Design review of a nanobody against 4a-hydroxytetrahydrobiopterin dehydratase

The target is 4a-hydroxytetrahydrobiopterin dehydratase from a Betaproteobacteria bacterium. The site lies near its N-terminus, on a helix and the loop and strand that follow.

Target sequence: MQTIDPEAFMIQLNQALDDALIGPNGWRLVDEKACIERRYSFGNFRSCFAFMTQMALYSEHHDHHPCWQQDGSHLVIELHSHDVAGLSKRDLNWAIEAERLYGKSNPSGDDQSKNAL

Starting nanobody (VHH) sequence: QVQLVESGGGLVQPGGSLRLSCAASGSISSLSMVGWYRQAPGEQRESVASMFRNGEILYADSVKGRFTISRDNAKNTVALQMNSLKPEDTAVYYCHANRYRRDGLLKYWGQGTQVTVSS

Folding the sequences together gives this model.
């Protein structure tokens, strides 16, 4: 497992995700640490927990787990790879899957061409 | 602000080669990434090759082994050597650069240069 330079990581993530999902209203680097953060809001607790359940199954399948905090219908996620003390491709793939599932759970969004694959 | 100007596009037969060049108005060494994207008619713009500040390089799977990205910091240019060209490589190629900041990405695009691979 190789670490990815934090700036390179965010740019690679943007190659897979829409621009709106990179920055303070999406995925961001935390305090120049090799750690990224995402904040999600859901319509209710049930939707938040359903999303977490799906991502927990993904996490178990890929042997890669977030650090996250849930409060009501809000979820804060921190990602990094403990075994390499930084960001890796597993974090990249996890974030991409999270956005795919979040988009399905909240289909009020527009047609974002970048996410077609 | 960084301005990017591409050159080197054109018409080439399948199996041929082209070299694209991108001249930058600002220092490319201060950018988080410089690279090339392409867009075929009716398609989404896609990454072709990216070179990061730390020297790491990424290629799209469809071009690995055929395309080579390089840069010349003294001339402030980025190049894309395209070998073994195929009709599916036909697209407008854009020089692209990013600067990542805590408040998001700053993105710079060139005007694009047409590459056509046809007999």
């Amino acid at each position: 497992m190789q670490t990815i330079d934090p700036e390179a990581f965010m740019i690679q993530l943007n190659q897979a995700l829409d621009d709106a999902l990179i920055g303070p209203n999406g995925w961001r680097l935390v305090d120049e640490k090799a750690c990224i953060e995402r904040r999600y809001s859901f319509g209710n607790f049930r939707s938040c927990f359903a999303f977490m359940t799906q991502m927990a199954l993904y996490s178990e399948h890929h042997d890669h787990h977030p650090c996250w905090q849930q409060d009501g219908s809000h979820l804060v996620i921190e990602l990094h790879s403990h075994d390499v003390a930084g960001l890796s491709k597993r974090d990249l793939n996890w974030a991409i899957e999270a956005e795919r599932l979040y988009g399905k759970s909240n289909p009020s969004g527009d047609d974002q061409s970048k996410n077609a694959l | 602000q960084v301005q990017l100007v591409e050159s080197g596009g054109g018409l080439v037969q399948p199996g041929g080669s082209l070299r694209l060049s991108c001249a930058a108005s600002g220092s490319i060494s201060s950018l988080s990434m410089v690279g090339w994207y392409r867009q075929a008619p009716g398609e989404q713009r896609e990454s072709v090759a990216s070179m990061f500040r730390n020297g790491e390089i990424l290629y799209a799977d469809s071009v690995k082994g055929r395309f080579t990205i390089s840069r010349d910091n003294a001339k402030n240019t980025v190049a894309l050597q395209m070998n073994s060209l195929k009709p599916e490589d036909t697209a407008v190629y854009y020089c692209h650069a990013n600067r990542y900041r805590r408040d998001g990405l700053l993105k710079y695009w060139g005007q694009g240069t047409q590459v056509t691979v046809s007999s």

Numbering runs sequentially along each chain and follows no antibody scheme. The target helix presents E7, A8, M10, I11, Q12, N14, Q15 and D19, the loop I22, G23 and P24, and the strand R28 and L29. However reasonable they look, all structures and binding effects here are computed, not measured. Each round makes one or more swaps in the parent, the best design up to that point.

Round 1 tries M33F/F52L/Y100M/R102A, spanning all three CDRs. The starting nanobody cannot be placed reliably on the target, so none of its residues has contacts to report. The modelled interaction gets weaker. The variant's placement is also uncertain, and the loss cannot be assigned to any one swap.

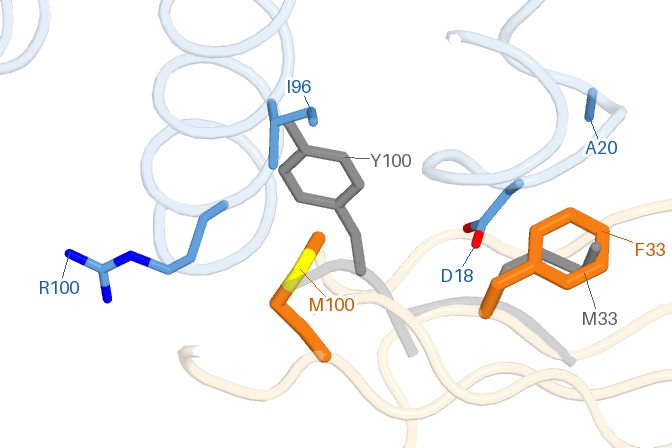
Y100M and M33F near target D18, A20, I96 and R100, with the parent overlaid on the variant's pose, old side chains in gray, new ones in orange and target residues in blue. Here and below, any dashes link polar atoms that lie close in one sampled model; a bond that most other predictions lack is treated as absent in the text.

Round 2 makes K107P, replacing a CDR3 lysine with no established partner. The variant is a poorer predicted binder and finds no dependable pose. Proline removes a positive charge and restricts the backbone, and either could matter.

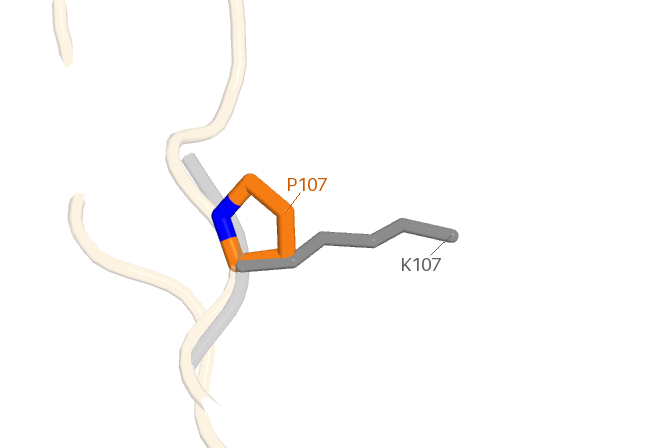
K107P, with the parent overlaid on the variant's pose and no target residue near enough to draw.

In round 3, Y100R exchanges a CDR3 aromatic ring, its contacts unknown, for a long cationic side chain. The modelled interaction weakens. With the pose still unresolved, there are no contacts to explain why.

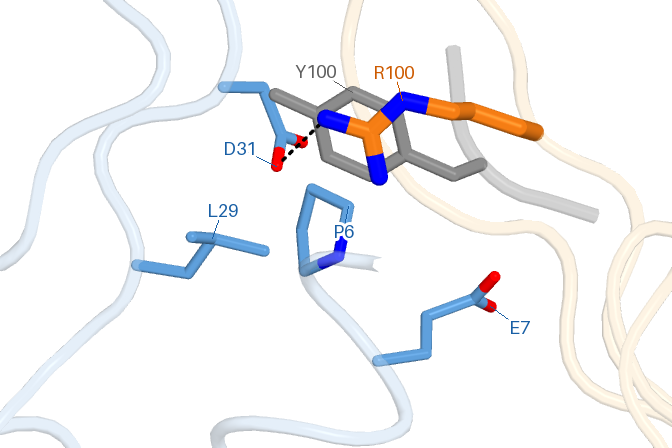
Y100R near target P6, E7, L29 and D31, with the parent overlaid on the variant's pose.

Round 4 replaces the same tyrosine with a small branched hydrophobe, Y100V. Predicted binding is essentially unchanged, and the parent stays. This variant does take a defined pose, with V100 resting against target E7, M10 and I11. A nonpolar side chain seems to fit that part of the helix, though valine brings no net gain.

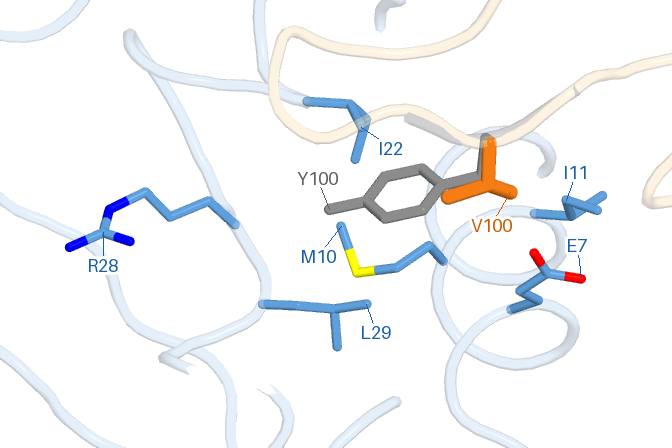
Y100V among target E7, M10, I11, I22, R28 and L29.

Round 5 tests D103Y, putting a large aromatic in place of a CDR3 aspartate with no assigned contacts. The result is a poorer predicted binder with no reliable placement. Removing the negative charge in this way is evidently not enough to help.

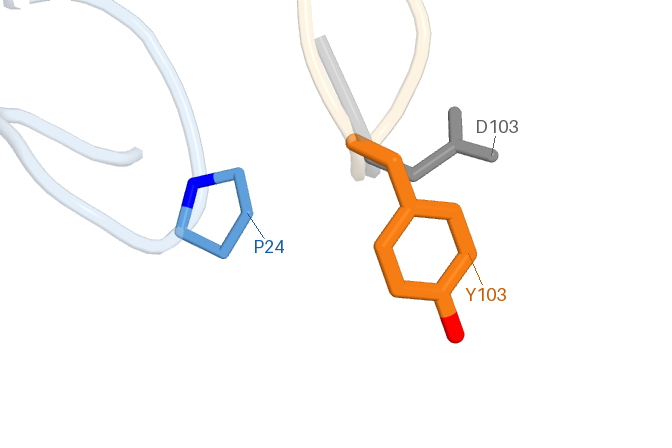
D103Y beside target P24.

Round 6 returns to the unplaced CDR3 tyrosine with Y100K. The modelled interaction gets weaker, and the pose stays uncertain. Since lysine and arginine both lose ground where valine holds level, position 100 probably tolerates a long, positively charged side chain poorly.

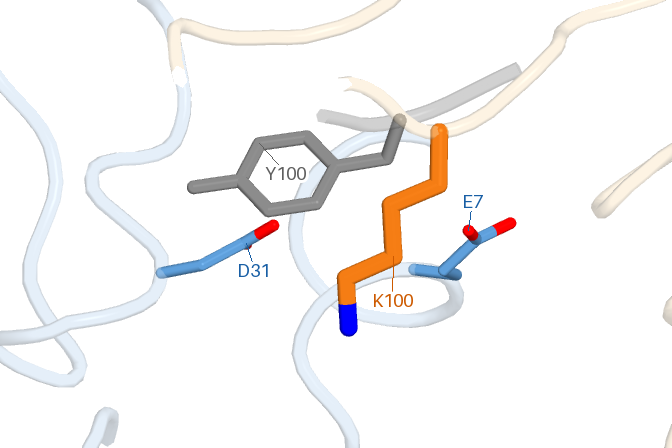
Y100K near target E7 and D31, with the parent overlaid on the variant's pose.

Round 7 moves to CDR2 with R53Y, at an arginine whose partners are undefined in the parent. This makes a poorer predicted binder, again without a trustworthy pose. Losing a positive charge may be costly against an acidic stretch of the target, but no contact in this comparison shows it.

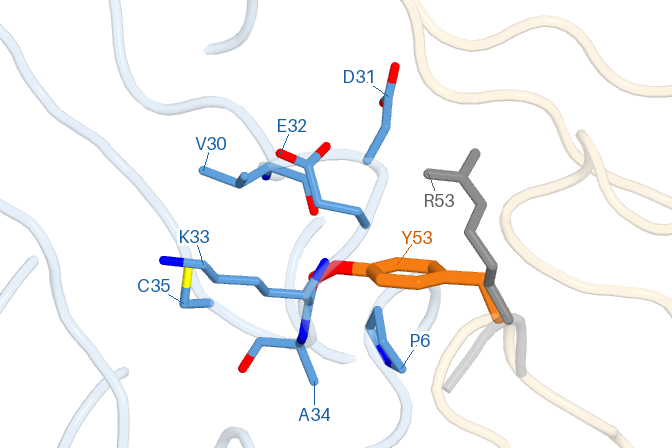
R53Y near target P6 and V30 through C35, with the parent overlaid on the variant's pose.

Round 8 takes F52L alone, at a CDR2 phenylalanine that likewise has no known contacts. The modelled interaction weakens, and no clear pose emerges. Leucine keeps the position hydrophobic, so the size or flatness of the ring may be what counts.

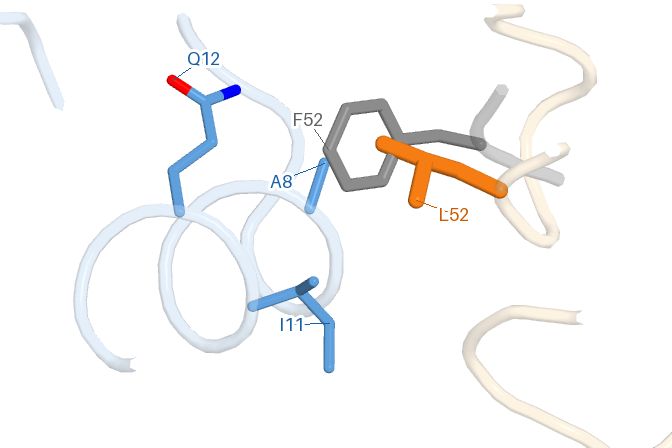
F52L beside target A8, I11 and Q12.

Round 9 combines F52S/N98G/Y100F/R102Y across CDR2 and CDR3, with no parent contacts for comparison. The variant is a poorer predicted binder whose position remains unsettled. Losing the ring at 52 would fit round 8, but the other swaps may contribute.

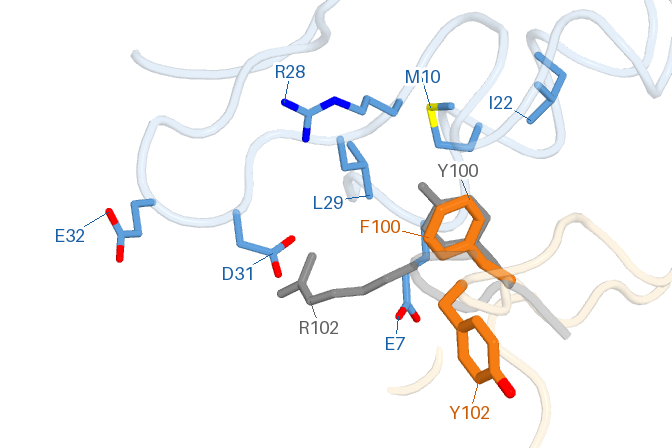
Y100F and R102Y with target E7, M10, I22, R28, L29, D31 and E32.

Round 10 tries K107W, a bulky aromatic for the still unplaced lysine. The modelled interaction gets weaker, with no dependable pose. Proline and tryptophan are very different replacements, which suggests that lysine itself supplies something useful.

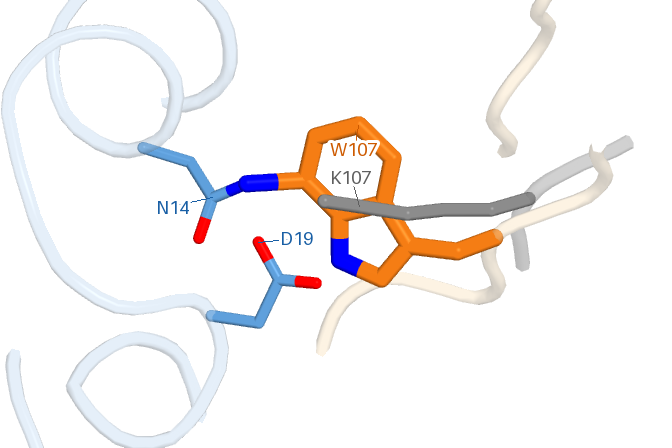
K107W beside target N14 and D19.

Round 11 makes G104I, adding a branched side chain at a CDR3 glycine with no known partner. The modelled interaction gets stronger, and this variant becomes the parent. The nanobody now has a defined pose, yet I104 makes no lasting contact with the target. The benefit may be indirect: replacing a flexible glycine narrows the shapes a loop can take, which could help hold its neighbours against the site.

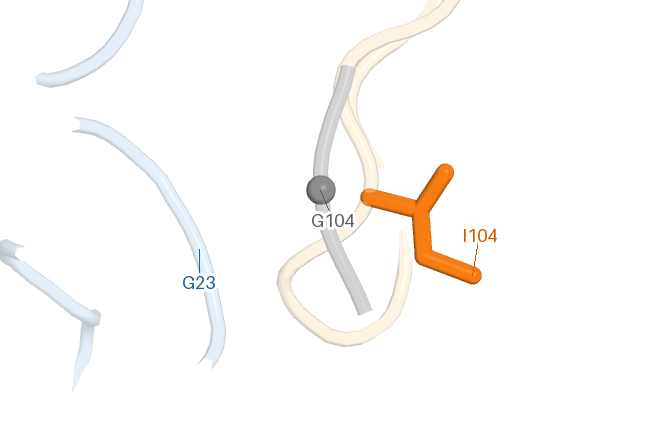
G104I near target G23.

Round 12 tests D103N. In the new parent, D103 lies against target R28 and hydrogen bonds to the backbone of target L29. The variant is a better predicted binder, and the swap is carried forward with G104I. N103 keeps those contacts and also packs against L29. Asparagine is nearly the same size as aspartate but is neutral and can donate as well as accept hydrogen bonds, which may suit a close approach to the strand. The tyrosine of round 5, tried on a different parent, lacks that compact shape.

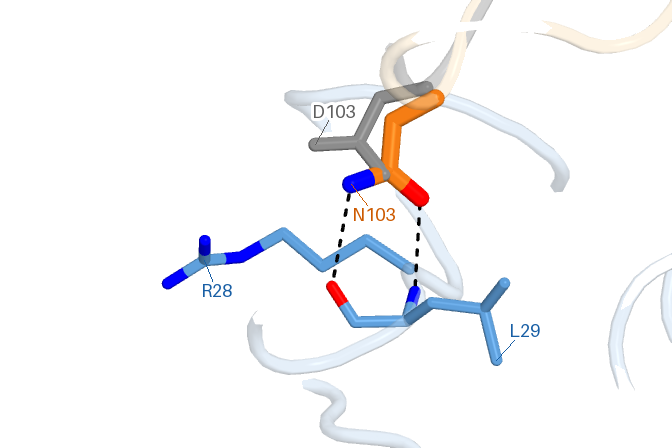
D103N beside target R28 and L29.

Round 13 makes K107R, where the lysine hydrogen bonds to target N14 and forms a salt bridge with target D19. The modelled interaction becomes weaker. Arginine retains both interactions and adds packing against D19, so the contacts do not account for the loss. Its broader head group may be harder to accommodate.

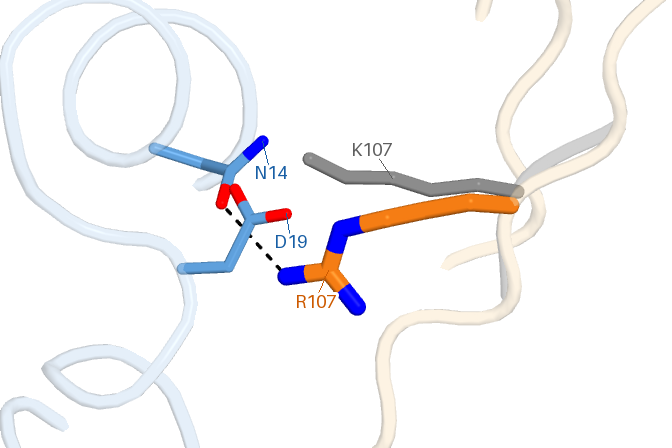
K107R with target N14 and D19.

In round 14, L105A shortens a CDR3 leucine that leans on target N14. The variant is a far poorer predicted binder. A105 has no persistent contact with the target, and a new contact between binder Y100 and target I11 does not compensate. Position 105 probably needs enough nonpolar bulk to reach the helix.

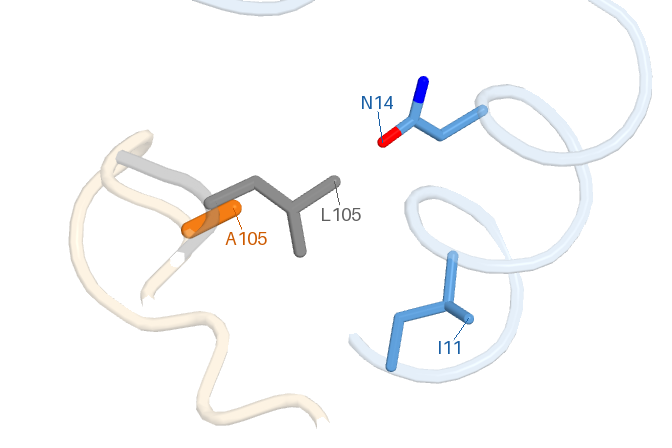
L105A near target I11 and N14.

Round 15 combines S50H/N98M/Y100W/L105H. In the parent, S50 hydrogen bonds to target Q15, N98 touches target I11, Y100 covers target E7, M10 and L29, and L105 meets target N14. The modelled interaction gets much weaker, and the defined pose is lost. Larger side chains at 50 and 100 could crowd the interface, while histidine makes 105 more polar, but these effects cannot be separated.

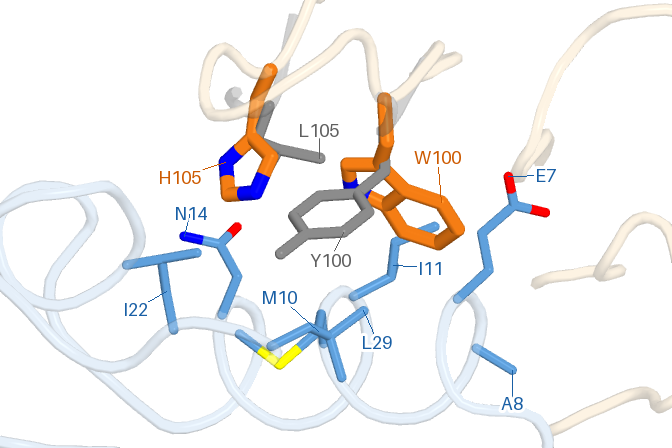
Y100W and L105H near target E7, M10, I11, N14, I22 and L29, with the variant overlaid on the parent's pose.

Round 16 tries M33V in CDR1, where methionine sits against target I11. This gives a far poorer predicted binder. Valine still touches I11, and binder Y100 now reaches it too, so the contacts leave the size of the loss unexplained. A long, flexible methionine may fill the space in a way that a short, branched valine cannot.

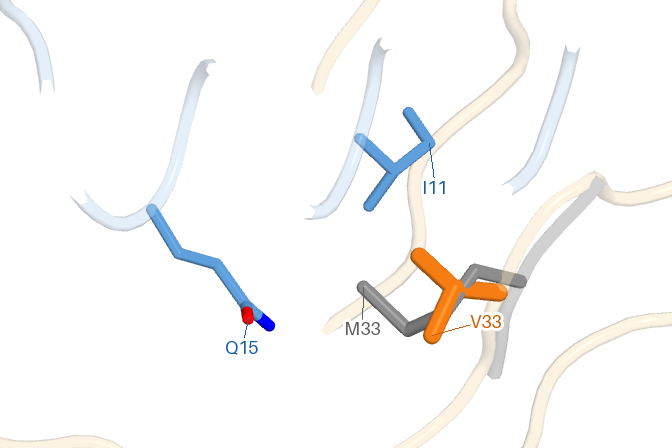
M33V beside target I11 and Q15.

Round 17 makes R99H/Y100F/R102S/L105F in CDR3. Neither arginine has a steady target contact, while Y100 lies on target E7, M10 and L29, and L105 on target N14. The modelled interaction gets stronger, and all four swaps pass into the parent.

F100 keeps the tyrosine's contacts and adds target I11, and F105 spreads across target M10, I11, N14 and I22. H99 only grazes target E7, S102 holds no contact, and the unchanged binder S32 gains packing against target I11. A likely reading is that the phenyl rings cover the hydrophobic surface between helix, loop and strand more fully. No swap is isolated, however: Y100F also appears in the unsuccessful round 9, and removing two positive charges may have an effect of its own.

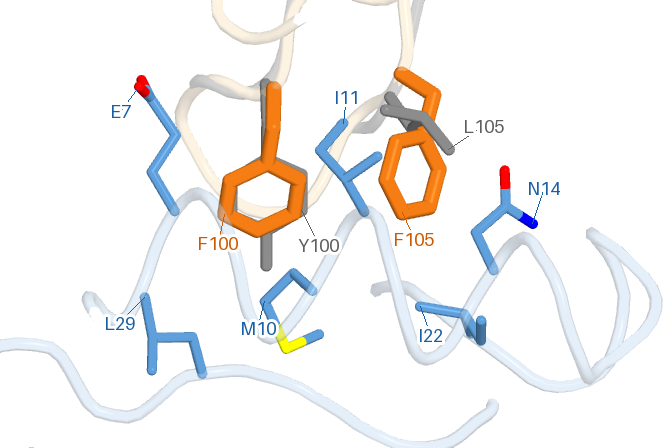
Y100F and L105F among target E7, M10, I11, N14, I22 and L29.

Round 18 tests S32G/L58R/F100W/F105I. Binder S32 hydrogen bonds to target E7 and packs against E7 and I11, L58 touches target Q12, and the two phenylalanines cover the patch around target M10 and I11. The variant is a much poorer predicted binder and can no longer be placed reliably. It gives up a hydrogen-bonding hydroxyl, adds a charge at a packing position and reshapes both rings, any of which could be responsible.

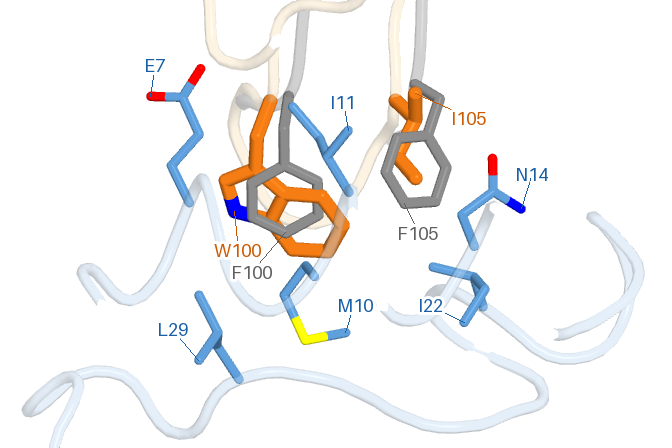
F100W and F105I among target E7, M10, I11, N14, I22 and L29.

Round 19 combines F52I/N103R/F105Y/K107R. Binder F52 rests on target A8, I11 and Q12, N103 holds the target strand, F105 covers the hydrophobic patch, and K107 pairs with target N14 and D19. The modelled interaction becomes far weaker, leaving no dependable pose. K107R is unfavorable alone, and losing the ring at 52 echoes round 8. A long arginine at 103 or a hydroxyl on the ring at 105 may add to the cost.

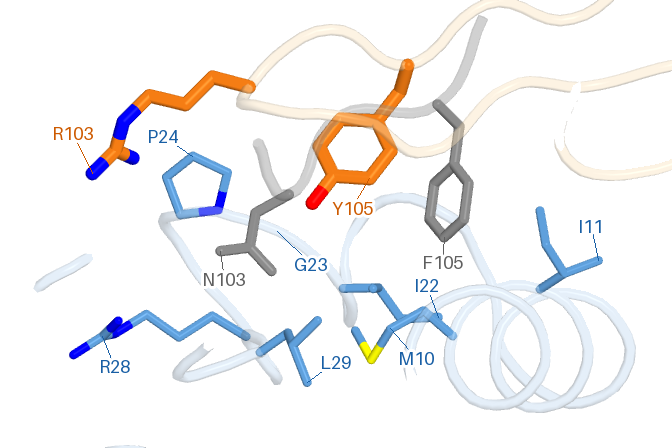
F105Y and N103R near target M10, I11, I22, G23, P24, R28 and L29, with the variant overlaid on the parent's pose.

The best design overall comes from round 17 and carries R99H/Y100F/R102S/D103N/G104I/L105F, all in CDR3. It is a far better predicted binder than the start, although its modelled interface is only moderately certain.

Final sequence: QVQLVESGGGLVQPGGSLRLSCAASGSISSLSMVGWYRQAPGEQRESVASMFRNGEILYADSVKGRFTISRDNAKNTVALQMNSLKPEDTAVYYCHANHFRSNIFLKYWGQGTQVTVSS

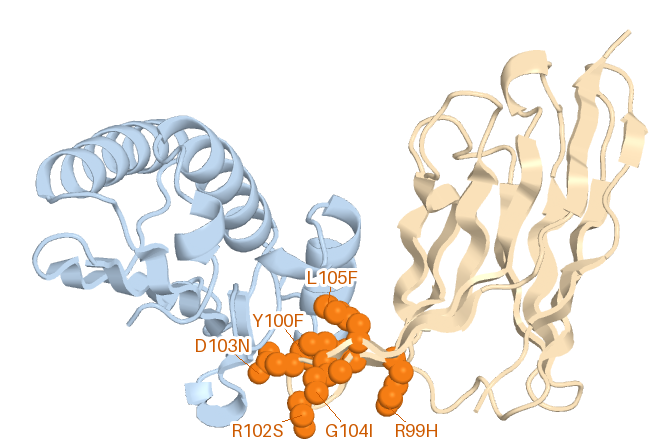
The whole final complex, with the target in pale blue, the binder in pale orange and side chains that differ from the start as orange spheres.

The predictions favor a binder that surrounds target I11 and covers the neighbouring M10, I22 and L29 with nonpolar side chains. Binder F100 and F105 do this from CDR3, while M33 and F52 close in on I11 from the other loops, joined by S32 and N98. Single swaps support keeping methionine at 33, the ring at 52 and bulk at 105; the evidence for phenylalanine at 100 and 105 comes only from combined swaps. Isoleucine is favored over glycine at 104, probably for its effect on loop shape.

Around that core, the predictions favor a compact, neutral asparagine at 103 for the backbone of target L29, and lysine at 107 for target N14 and D19. Binder S32 and R53 engage target E7 through a hydrogen bond and a salt bridge, S50 hydrogen bonds to target Q15, and L58 lies on target Q12, though 32, 50 and 58 are never tested alone. The models argue against a positive charge at 100, tyrosine at 53 or 103, shorter side chains at 33 or 105, and replacing K107, even with arginine. Tryptophan at 100 also deserves caution, since both combinations containing it are far poorer predicted binders.